# Designing a minibinder against McbG

This site on the microcin B17-processing protein McbG, from Enterobacterales, poses a mixed chemical problem. It is made largely of loops, in which phenylalanine, methionine and proline lie among acidic and basic side chains. A binder has to cover the nonpolar surface while compensating any polar groups that it cuts off from water.

Target sequence: MGINGKKITKRQLNEAKISNASYYNCIFESIQLDNINLRDCEFENCLFINCSLKTLSLDFFKLIDCEFKNCLLQGVNVSDIMFPCTFSLDNCEMRFIDLVGLRLQKSSFLFTKFRDCLFEETDLRKSDFTGSEFYNTEFRHCDLSRCDFSLTDGLDINHEINKVSSMKIPQDAGFKILKRMGVIIS

The starting design is a helical minibinder of 94 residues: SKEPKITRAQFIFILKSFLQEKMWLRRKSGEAIHSEEEEKEIFEAVDSNELDELLELANFSKEEFKEFIDKYEERLEISYDEFLESEKILLAQN

Predicted structure:
């Protein structure tokens, strides 16, 4: 089985045997992991608060119904995370992360900075990106239908290669779409 | 020509997800039959092989794959039969 319903401290995780671990209904607070292999780990219904997760290997990694608040995720290979992969972000930063071929419908990614990230061939229908920021971050061949991008900054969506039906976007993102169509805005 | 119900990337995602779940269960139960490197080679073959070939390579049955699809049908928004039909269409297009 695994660890259930515990508040996990830095001391408990800084011991060298994280691989093949399972955590259910746990709270991880102020944890820093750098260059760690989380192979065969499972996190279900876990809350990560004020954590920094960098350069992680996630082969055979389960992430189900987890929440990240005030976290930094950098250089994490999320494309190899096991299905189902469900998580939410609130006031986080993601850097150098590619999300390829994932099914992330109805996800909540609020007030989060996406820096040097790529969403490719990912199903994001009905997801909420309210208040998030995008720096050198692309959506390629994604389904963005009914997404809420309200209050976002830096959003640049190519409507020719993404599904954009009924997505809610700020005016500046709409102007970028018009400019891509060859419309001159004065 | 017919349109597949899922994209090529979604098709690959579903195959990888099945392999990931079954190999993970094998290792958790102490029944692993492939090395870590062999598992990586099987995953690298997903884009270039048919379902039947991948199942044989990884030593899994069609019934196991069907059970996986049935288990996640609502979340995947595809039935087993629809997946098989999409496979035929996608392979014929590429």
């Amino acid at each position: 089985m695994g660890i259930n319903g515990k508040k996990i401290t830095k001391r408990q995780l800084n011991e060298a045997k994280i691989s093949n671990a399972s955590y259910y209904n746990c709270i991880f607070e102020s944890i820093q992991l750098d260059n760690i292999n989380l192979r065969d780990c499972e996190f279900e219904n876990c809350l990560f608060i004020n954590c920094s997760l960098k350069t992680l290997s996630l082969d055979f990694f389960k992430l189900i119904d987890c929440e990240f608040k005030n976290c930094l995720l950098q250089g994490v290979n999320v494309s190899d995370i096991m299905f189902p992969c469900t998580f939410s972000l609130d006031n986080c930063e993601m850097r150098f992360i590619d999300l390829v071929g994932l099914r992330l419908q109805k996800s909540s990614f609020l007030f989060t900075k996406f820096r040097d990230c790529l969403f490719e061939e990912t199903d994001l229908r009905k997801s909420d990106f309210t208040g998030s920021e995008f720096y050198n971050t692309e959506f390629r061949h994604c389904d963005l239908s009914r997404c809420d991008f309200s209050l976002t900054d830096g959003l640049d969506i190519n409507h020719e290669i993404n599904k954009v039906s009924s997505m809610k976007i700020p005016q500046d993102a709409g102007f970028k779409i018009l400019k891509r169509m060859g419309v001159i805005i004065s | 020509s017919k349109e597949p119900k899922i994209t090529r990337a979604q098709f690959i995602f579903i195959l990888k997800s099945f392999l990931q779940e079954k190999m993970w269960l094998r290792r958790k139960s102490g029944e692993a039959i492939h090395s870590e490197e062999e598992e990586k080679e099987i995953f690298e073959a997903v884009d270039s092989n048919e379902l039947d070939e991948l199942l044989e390579l990884a030593n899994f049955s069609k019934e196991e794959f069907k059970e996986f699809i049935d288990k996640y049908e609502e979340r995947l928004e595809i039935s087993y039969d629809e997946f098989l039909e999409s496979e035929k269409i996608l392979l014929a297009q590429n």

All structures and binding effects here come from computation, not from experiment. Each variant is compared with its parent, the best design up to that point. Residues belong to the binder unless identified as the target's.

## Target F60 and the charged residues nearby

The first variant changes F to E at position 43, in helix 2, and F to V at position 68, in helix 4. In the parent, F43 rests against target F60, and F68 grazes target F83. Under these changes, the interface is predicted to become far weaker. No reliable binding pose emerges, and the parent stays. A carboxylate is probably a poor substitute for a ring beside target F60, though losing either phenylalanine could also disturb the binder's fold.

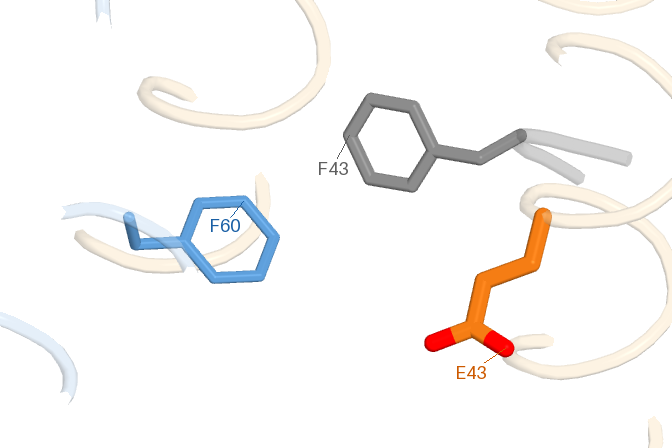
F to E at position 43 beside target F60, overlaid on the parent's pose, with the old side chain gray, the new one orange and the target residue blue. Here and below, any dashes link polar atoms that lie close in one sampled model; the text follows the consensus of the predictions, so the two can differ.

Two changes in helix 1 come next: A to Y at position 9 and W to E at position 24. A9 touches target E121 and hydrogen-bonds to it through its own backbone, while W24 lies across target D40, E42, K62 and M82. Grafting the pair onto the parent greatly loosens its predicted grip. The variant has no dependable pose and is dropped. E24 would face two acidic groups and Y9 may be too bulky, so either could be responsible.

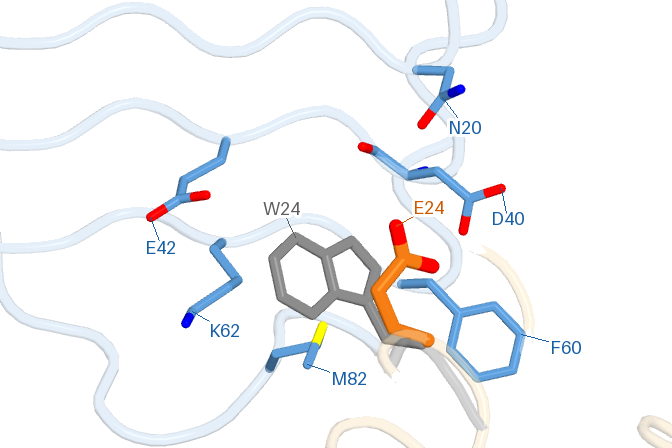
W to E at position 24, overlaid on the parent's pose, with target N20, D40, E42, F60, K62 and M82.

Another variant combines A to G at position 9, E to H at position 36 and E to V at position 39. A9 sits against target E121, and both glutamates, in helix 2, form salt bridges with target R39. Assuming the binder acquires all three, the complex is expected to be about as stable as before, so the parent is retained. G9 and H36 make no lasting contact, and V39 only brushes target F60. The salt bridges to target R39 thus appear dispensable, perhaps because water competes for them.

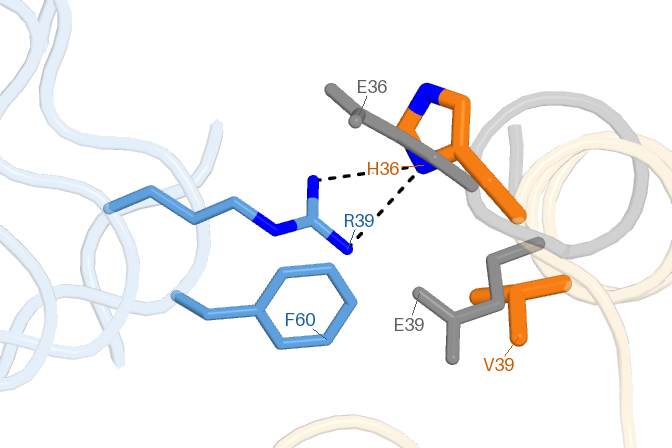
E to H at position 36 and E to V at position 39, with target R39 and F60.

## Target F83 and the length of helix 1

The next changes are E to F at position 21 and L to A at position 76. E21 lightly touches target M82 and F83. L76, in helix 4, presses against target F83 and makes a backbone hydrogen bond to target R103. With these changes, the modelled interface becomes much weaker. No convincing pose remains, and neither change is kept. Alanine could still make a backbone bond, so lost leucine packing is a likelier cause, although the new ring at position 21 may also interfere.

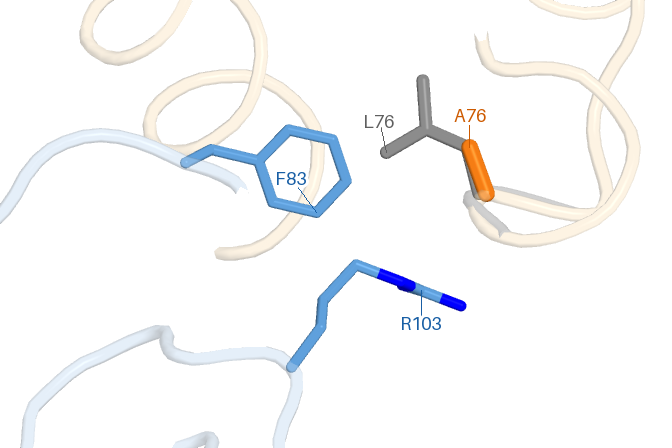
L to A at position 76, overlaid on the parent's pose, with target F83 and R103.

S to A at position 17 is paired with E to D at position 36. S17 lies against target F83, and E36 forms a salt bridge with target R39. Adding both to the parent improves its predicted grip, and this variant becomes the parent. A17 still meets target F83, the shorter D36 scarcely reaches target R39, and R75 gains a backbone hydrogen bond to target R103. Alanine's preference for helices may help, but the contacts do not clearly explain the gain.

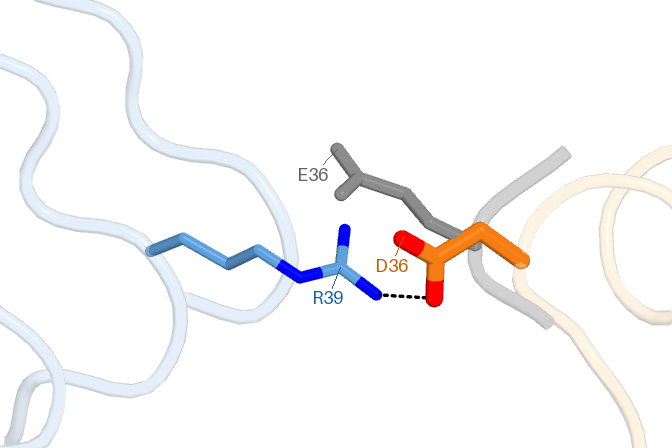
E to D at position 36, with target R39.

The following variant changes F to Y at position 13, W to K at position 24 and D to E at position 36. In the parent, F13 touches target F83 and R103, and D36 grazes target R39. W24 covers target D40, E42, F60, K62 and M82 and hydrogen-bonds to the backbone of target D40. Once the binder acquires these changes, the complex is predicted to be more stable, and all three carry forward.

K24 forms a salt bridge with target E42 and hydrogen-bonds to the backbones of target D40 and F60. Y13 lies against target F83, G101 and L102, and E36 regains its salt bridge. Elsewhere, T7 and A9 gain hydrogen bonds to target E121, while K28 loses its own to target N20 and D40. Lysine plausibly suits this acidic spot better than tryptophan does, but its share of the gain is not isolated.

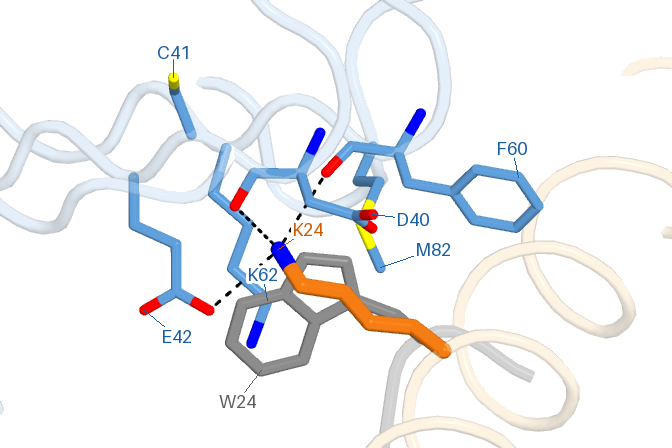
W to K at position 24, with target D40, C41, E42, F60, K62 and M82.

Next come Y to F at position 13, K to Y at position 24 and Q to L at position 93. Y13 contacts target F83, G101 and L102, K24 pairs with target E42, and Q93 in helix 5 has no lasting contact. Under these changes, the computed interface becomes weaker, and the parent stands. F13 keeps the ring's packing, and L93 remains unengaged. Y24 offers target E42 a neutral hydrogen bond, while T7 and A9 lose their bonds to target E121. Those losses and the missing charge at position 24 may both contribute.

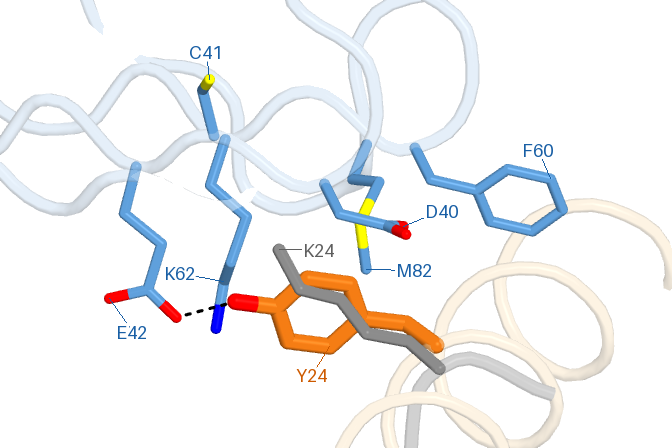
K to Y at position 24, with target D40, C41, E42, F60, K62 and M82.

## The target loops around D80, R103 and R125

One variant joins K to E at position 40 with E to M at position 77. K40 has no steady partner on the target. E77, in a loop, forms a salt bridge with target R125 while lying near the like charge of target D123. Grafting in this pair sharply loosens the predicted grip. The variant finds no reliable pose and is set aside. The lost salt bridge may outweigh any relief from repulsion, or E40 may unsettle the already acidic helix 2.

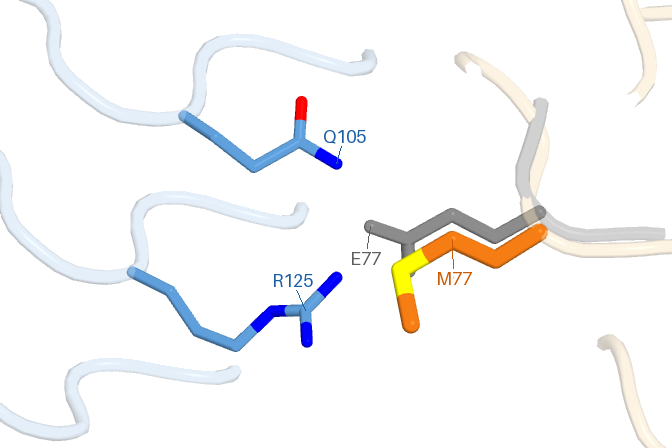
E to M at position 77, overlaid on the parent's pose, with target Q105 and R125.

In helix 1, A to S at position 17 accompanies Q to K at position 20. A17 touches target F83, while Q20 lies along target F60 and M82 and hydrogen-bonds to the backbone of target D80. With both in place, the complex is expected to be more stable, and this variant becomes the parent.

K20 keeps the glutamine's contacts, probably because its carbon chain can cover nonpolar surface while its charged tip meets a carbonyl. S17 touches target M82 and F83 and hydrogen-bonds to the latter's backbone. Y13 now bonds to the backbones of target I81 and F83, and I14 reaches target R103, although K24 and E36 lose some packing. Better pairing with the target's backbone may explain the gain. Since an earlier improvement removed S17, serine's value may depend on its neighbors.

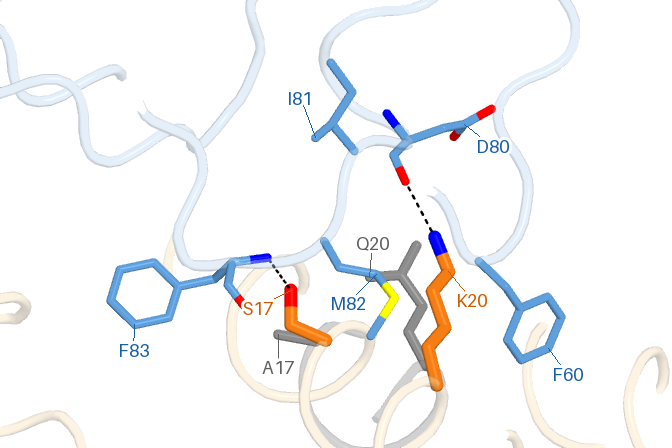
Q to K at position 20 and A to S at position 17, with target F60, D80, I81, M82 and F83.

The next pair is Q to E at position 10 and Y to F at position 13. Q10 touches target G101 and bonds to the backbone of target E121, while Y13 bonds to the backbones of target I81 and F83. Under this pair, the interface is predicted to weaken, so neither change is kept. E10 gains a salt bridge with target R103 and a bond to the backbone of target D123, but sits near that residue's negative charge. F13 preserves the packing without the hydrogen bonds. The missing hydroxyl, the repulsion or both seem to outweigh the gains, which include new contacts from positions 75 to 77.

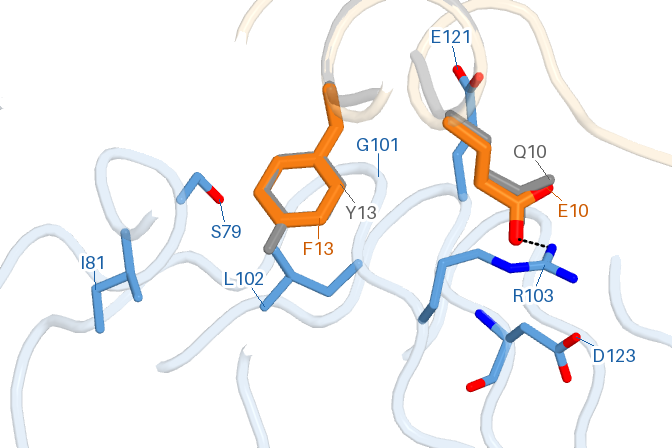
Y to F at position 13 and Q to E at position 10, with target S79, I81, G101, L102, R103, E121 and D123.

A to D at position 9 comes with L to Q at position 76. A9 contacts target E121, and L76 contacts target F83 and R103. Introducing both greatly loosens the parent's modelled grip. No trustworthy pose results, and the variant is discarded. Two mismatches are plausible: an acid beside target E121, and a polar amide where leucine covers an aromatic ring.

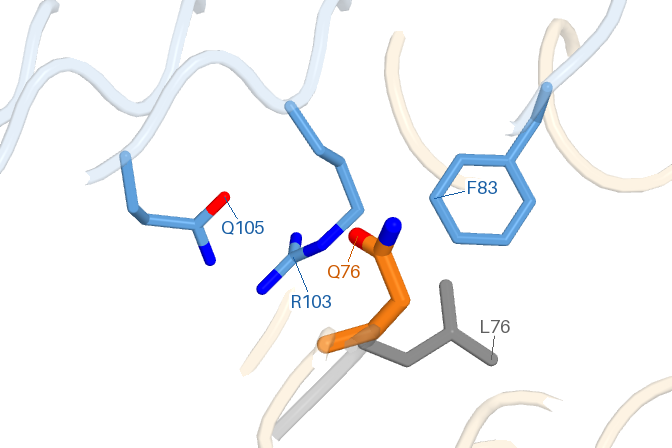
L to Q at position 76, overlaid on the parent's pose, with target F83, R103 and Q105.

Another helix 1 variant carries Q to E at position 10, K to R at position 20 and K to W at position 24. The old residues all hydrogen-bond to backbone: Q10 at target E121, K20 at target D80, and K24 at target D40 and F60. K24 also pairs with target E42. Assuming the binder takes all three changes, the complex is predicted to be far less stable, and the parent remains.

E10 again pairs with target R103 close to target D123. R20 trades the backbone bond for a salt bridge with target D40, near the positive charge of target R39. W24 makes no steady contact, unlike in the starting design, and Y13 loses its bond to target I81. The drop may largely reflect the loss of both lysines' polar contacts, though no change is tested alone.

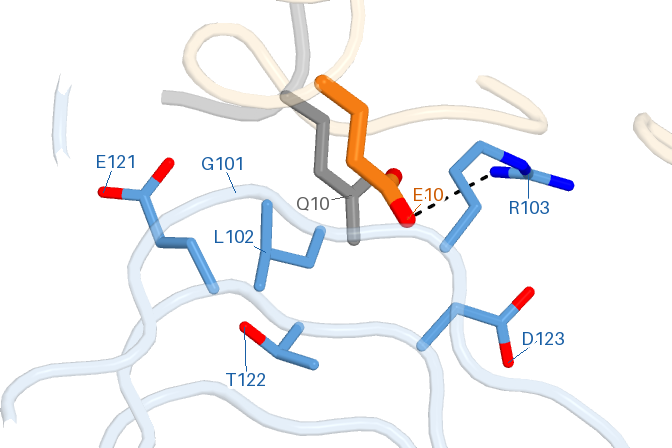
Q to E at position 10, with target G101, L102, R103, E121, T122 and D123.

## Target E121 and the nonpolar surface

R to M at position 8 is combined with F to D at position 68. Both old residues make only glancing contact, R8 with target E121 and F68 with target F83. Under these changes, the computed interface becomes far weaker. There is no dependable pose, and the parent is kept. Such light contacts do not explain the result. Both variants that replace F68 fare badly, which suggests that it may support the binder's fold.

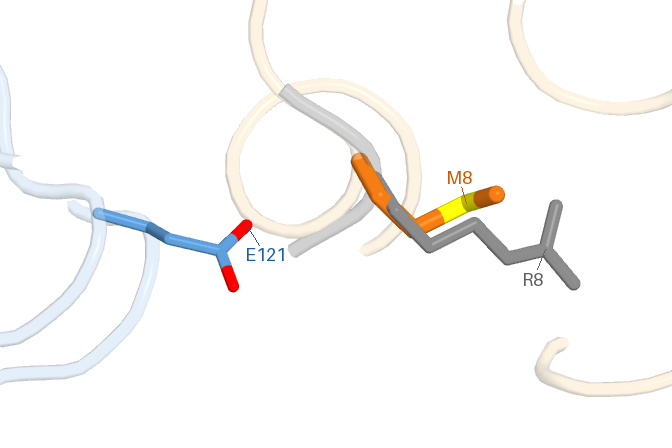
R to M at position 8, overlaid on the parent's pose, with target E121.

A further variant changes A to L at position 9, E to H at position 39 and L to G at position 76. A9 sits against target E121, E39 skims target R39 and F60, and L76 covers target F83. Grafting these onto the parent leaves its predicted grip much looser. No credible pose appears, and the changes are dropped. Glycine removes the packing at position 76 and may fray helix 4, while L9 may crowd the target. Position 39 is a weaker suspect, having tolerated valine.

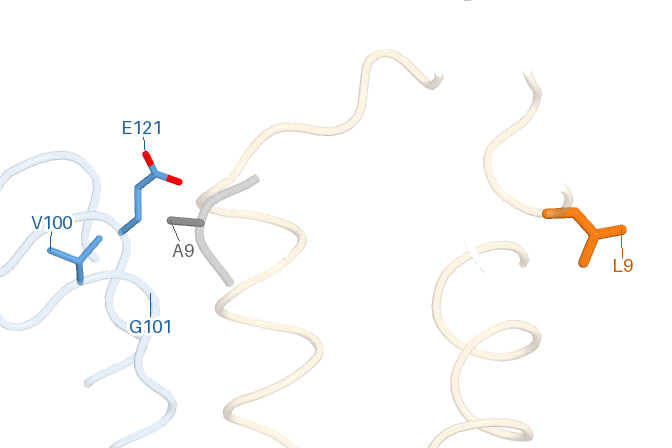
A to L at position 9, overlaid on the parent's pose, with target V100, G101 and E121.

Next are A to H at position 9 and I to E at position 14. A9 rests on target E121, and I14 on target R103. If the binder acquires both, the complex is expected to be much less stable. The variant lacks a reliable pose and is not kept. Histidine may be too large for position 9. E14 could in principle pair with target R103, but it gives up isoleucine's nonpolar bulk.

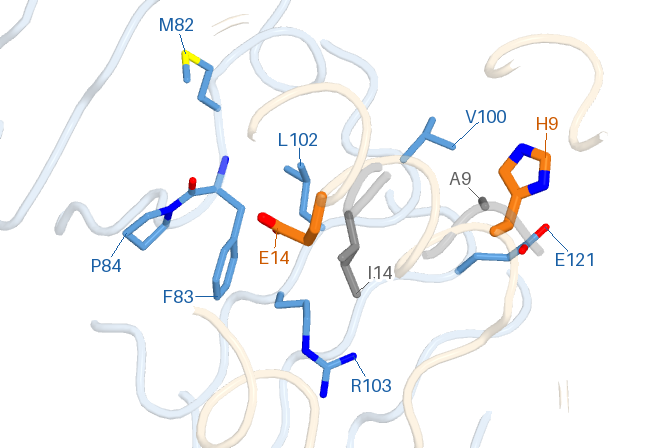
A to H at position 9 and I to E at position 14, overlaid on the parent's pose, with target residues including F83, V100, R103 and E121.

R to V at position 8 is tried with Y to K at position 13 and K to L at position 20. R8 brushes target E121. Y13 and K20 cover nonpolar surface, including target F83 and M82, and between them bond to the backbones of target D80, I81 and F83. With these changes, the predicted interface becomes far weaker. No convincing pose is found, and the parent stays. Likely causes are that K13 lacks the ring and that the L20 side chain cannot donate a hydrogen bond.

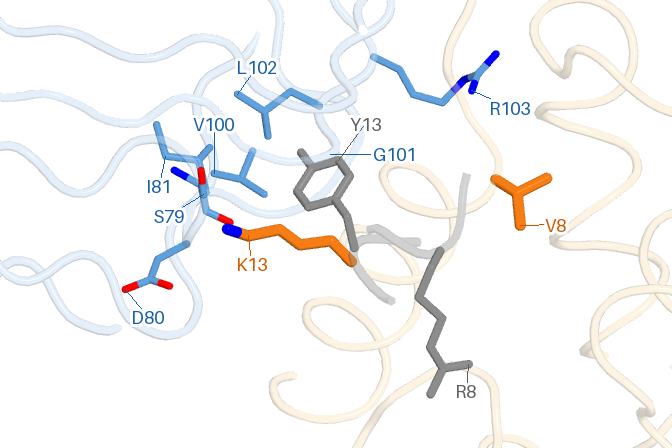
Y to K at position 13 and R to V at position 8, overlaid on the parent's pose, with target S79, D80, I81, V100, G101, L102 and R103.

M to R at position 23 is paired with R to P at position 75. M23 lies against target F60, and R75 against target P84. Adding the pair greatly loosens the parent's computed grip. The variant has no dependable pose and is dropped. Proline may distort helix 4 next to L76, while R23 would put a charge into a nonpolar contact.

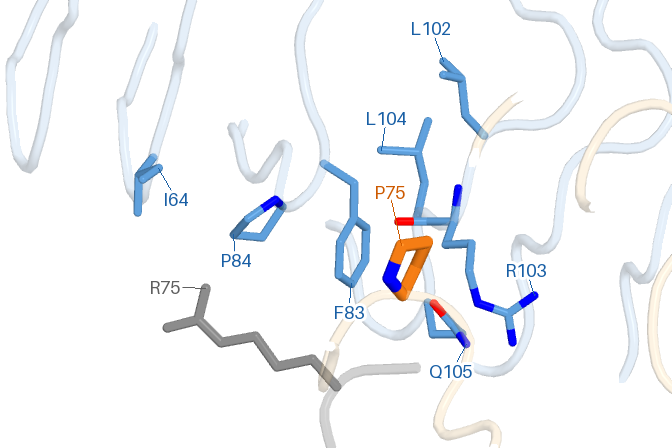
R to P at position 75, overlaid on the parent's pose, with target residues including I64, F83, P84 and R103.

## The interface as a whole

The best design in the series has this sequence: SKEPKITRAQFIYILKSFLKEKMKLRRKSGEAIHSEEEEKEIFEAVDSNELDELLELANFSKEEFKEFIDKYEERLEISYDEFLESEKILLAQN

Its predicted binding is far better than that of the start. It differs by F to Y at position 13, Q to K at position 20 and W to K at position 24, since positions 17 and 36 return to their starting residues.

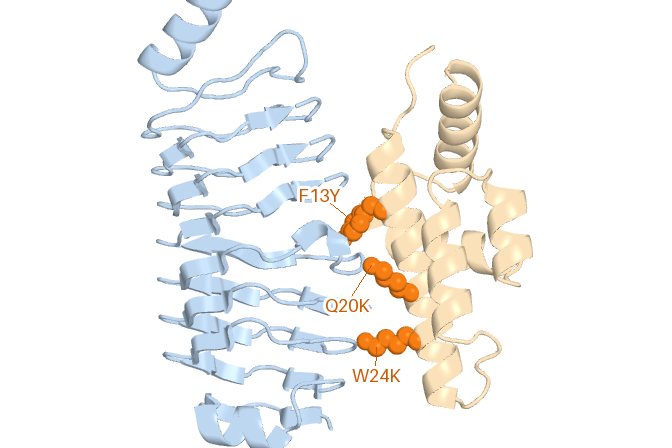
The final complex, with the target pale blue, the binder pale orange and the side chains that differ from the start as orange spheres.

The predictions favor a helix 1 whose side chains both pack and donate hydrogen bonds. Tyrosine at position 13 covers target F83, G101 and L102 and bonds to the target's loop backbone, as does serine at position 17, where alanine also fits. Lysine at position 20 crosses target F60 and M82 to reach the backbone of target D80, and lysine at position 24 meets the acidic target D40 and E42.

Around that helix, the favored designs keep M23 and F43 on target F60, Y72 and L76 on target F83, and F68 at the margin. They retain a small residue at position 9, R27 opposite target D40, and E77 opposite target R125. Salt bridges to target R39 appear optional.

Because every variant carries several changes, these preferences are inferences. With that limit, the predictions argue against bulk at position 9, acids facing the target's acids from positions 9, 10 or 24, aromatic replacements for K24, loss of the Y13 hydroxyl, small or polar replacements for the nonpolar residues at positions 23, 43, 68 and 76, and proline at position 75.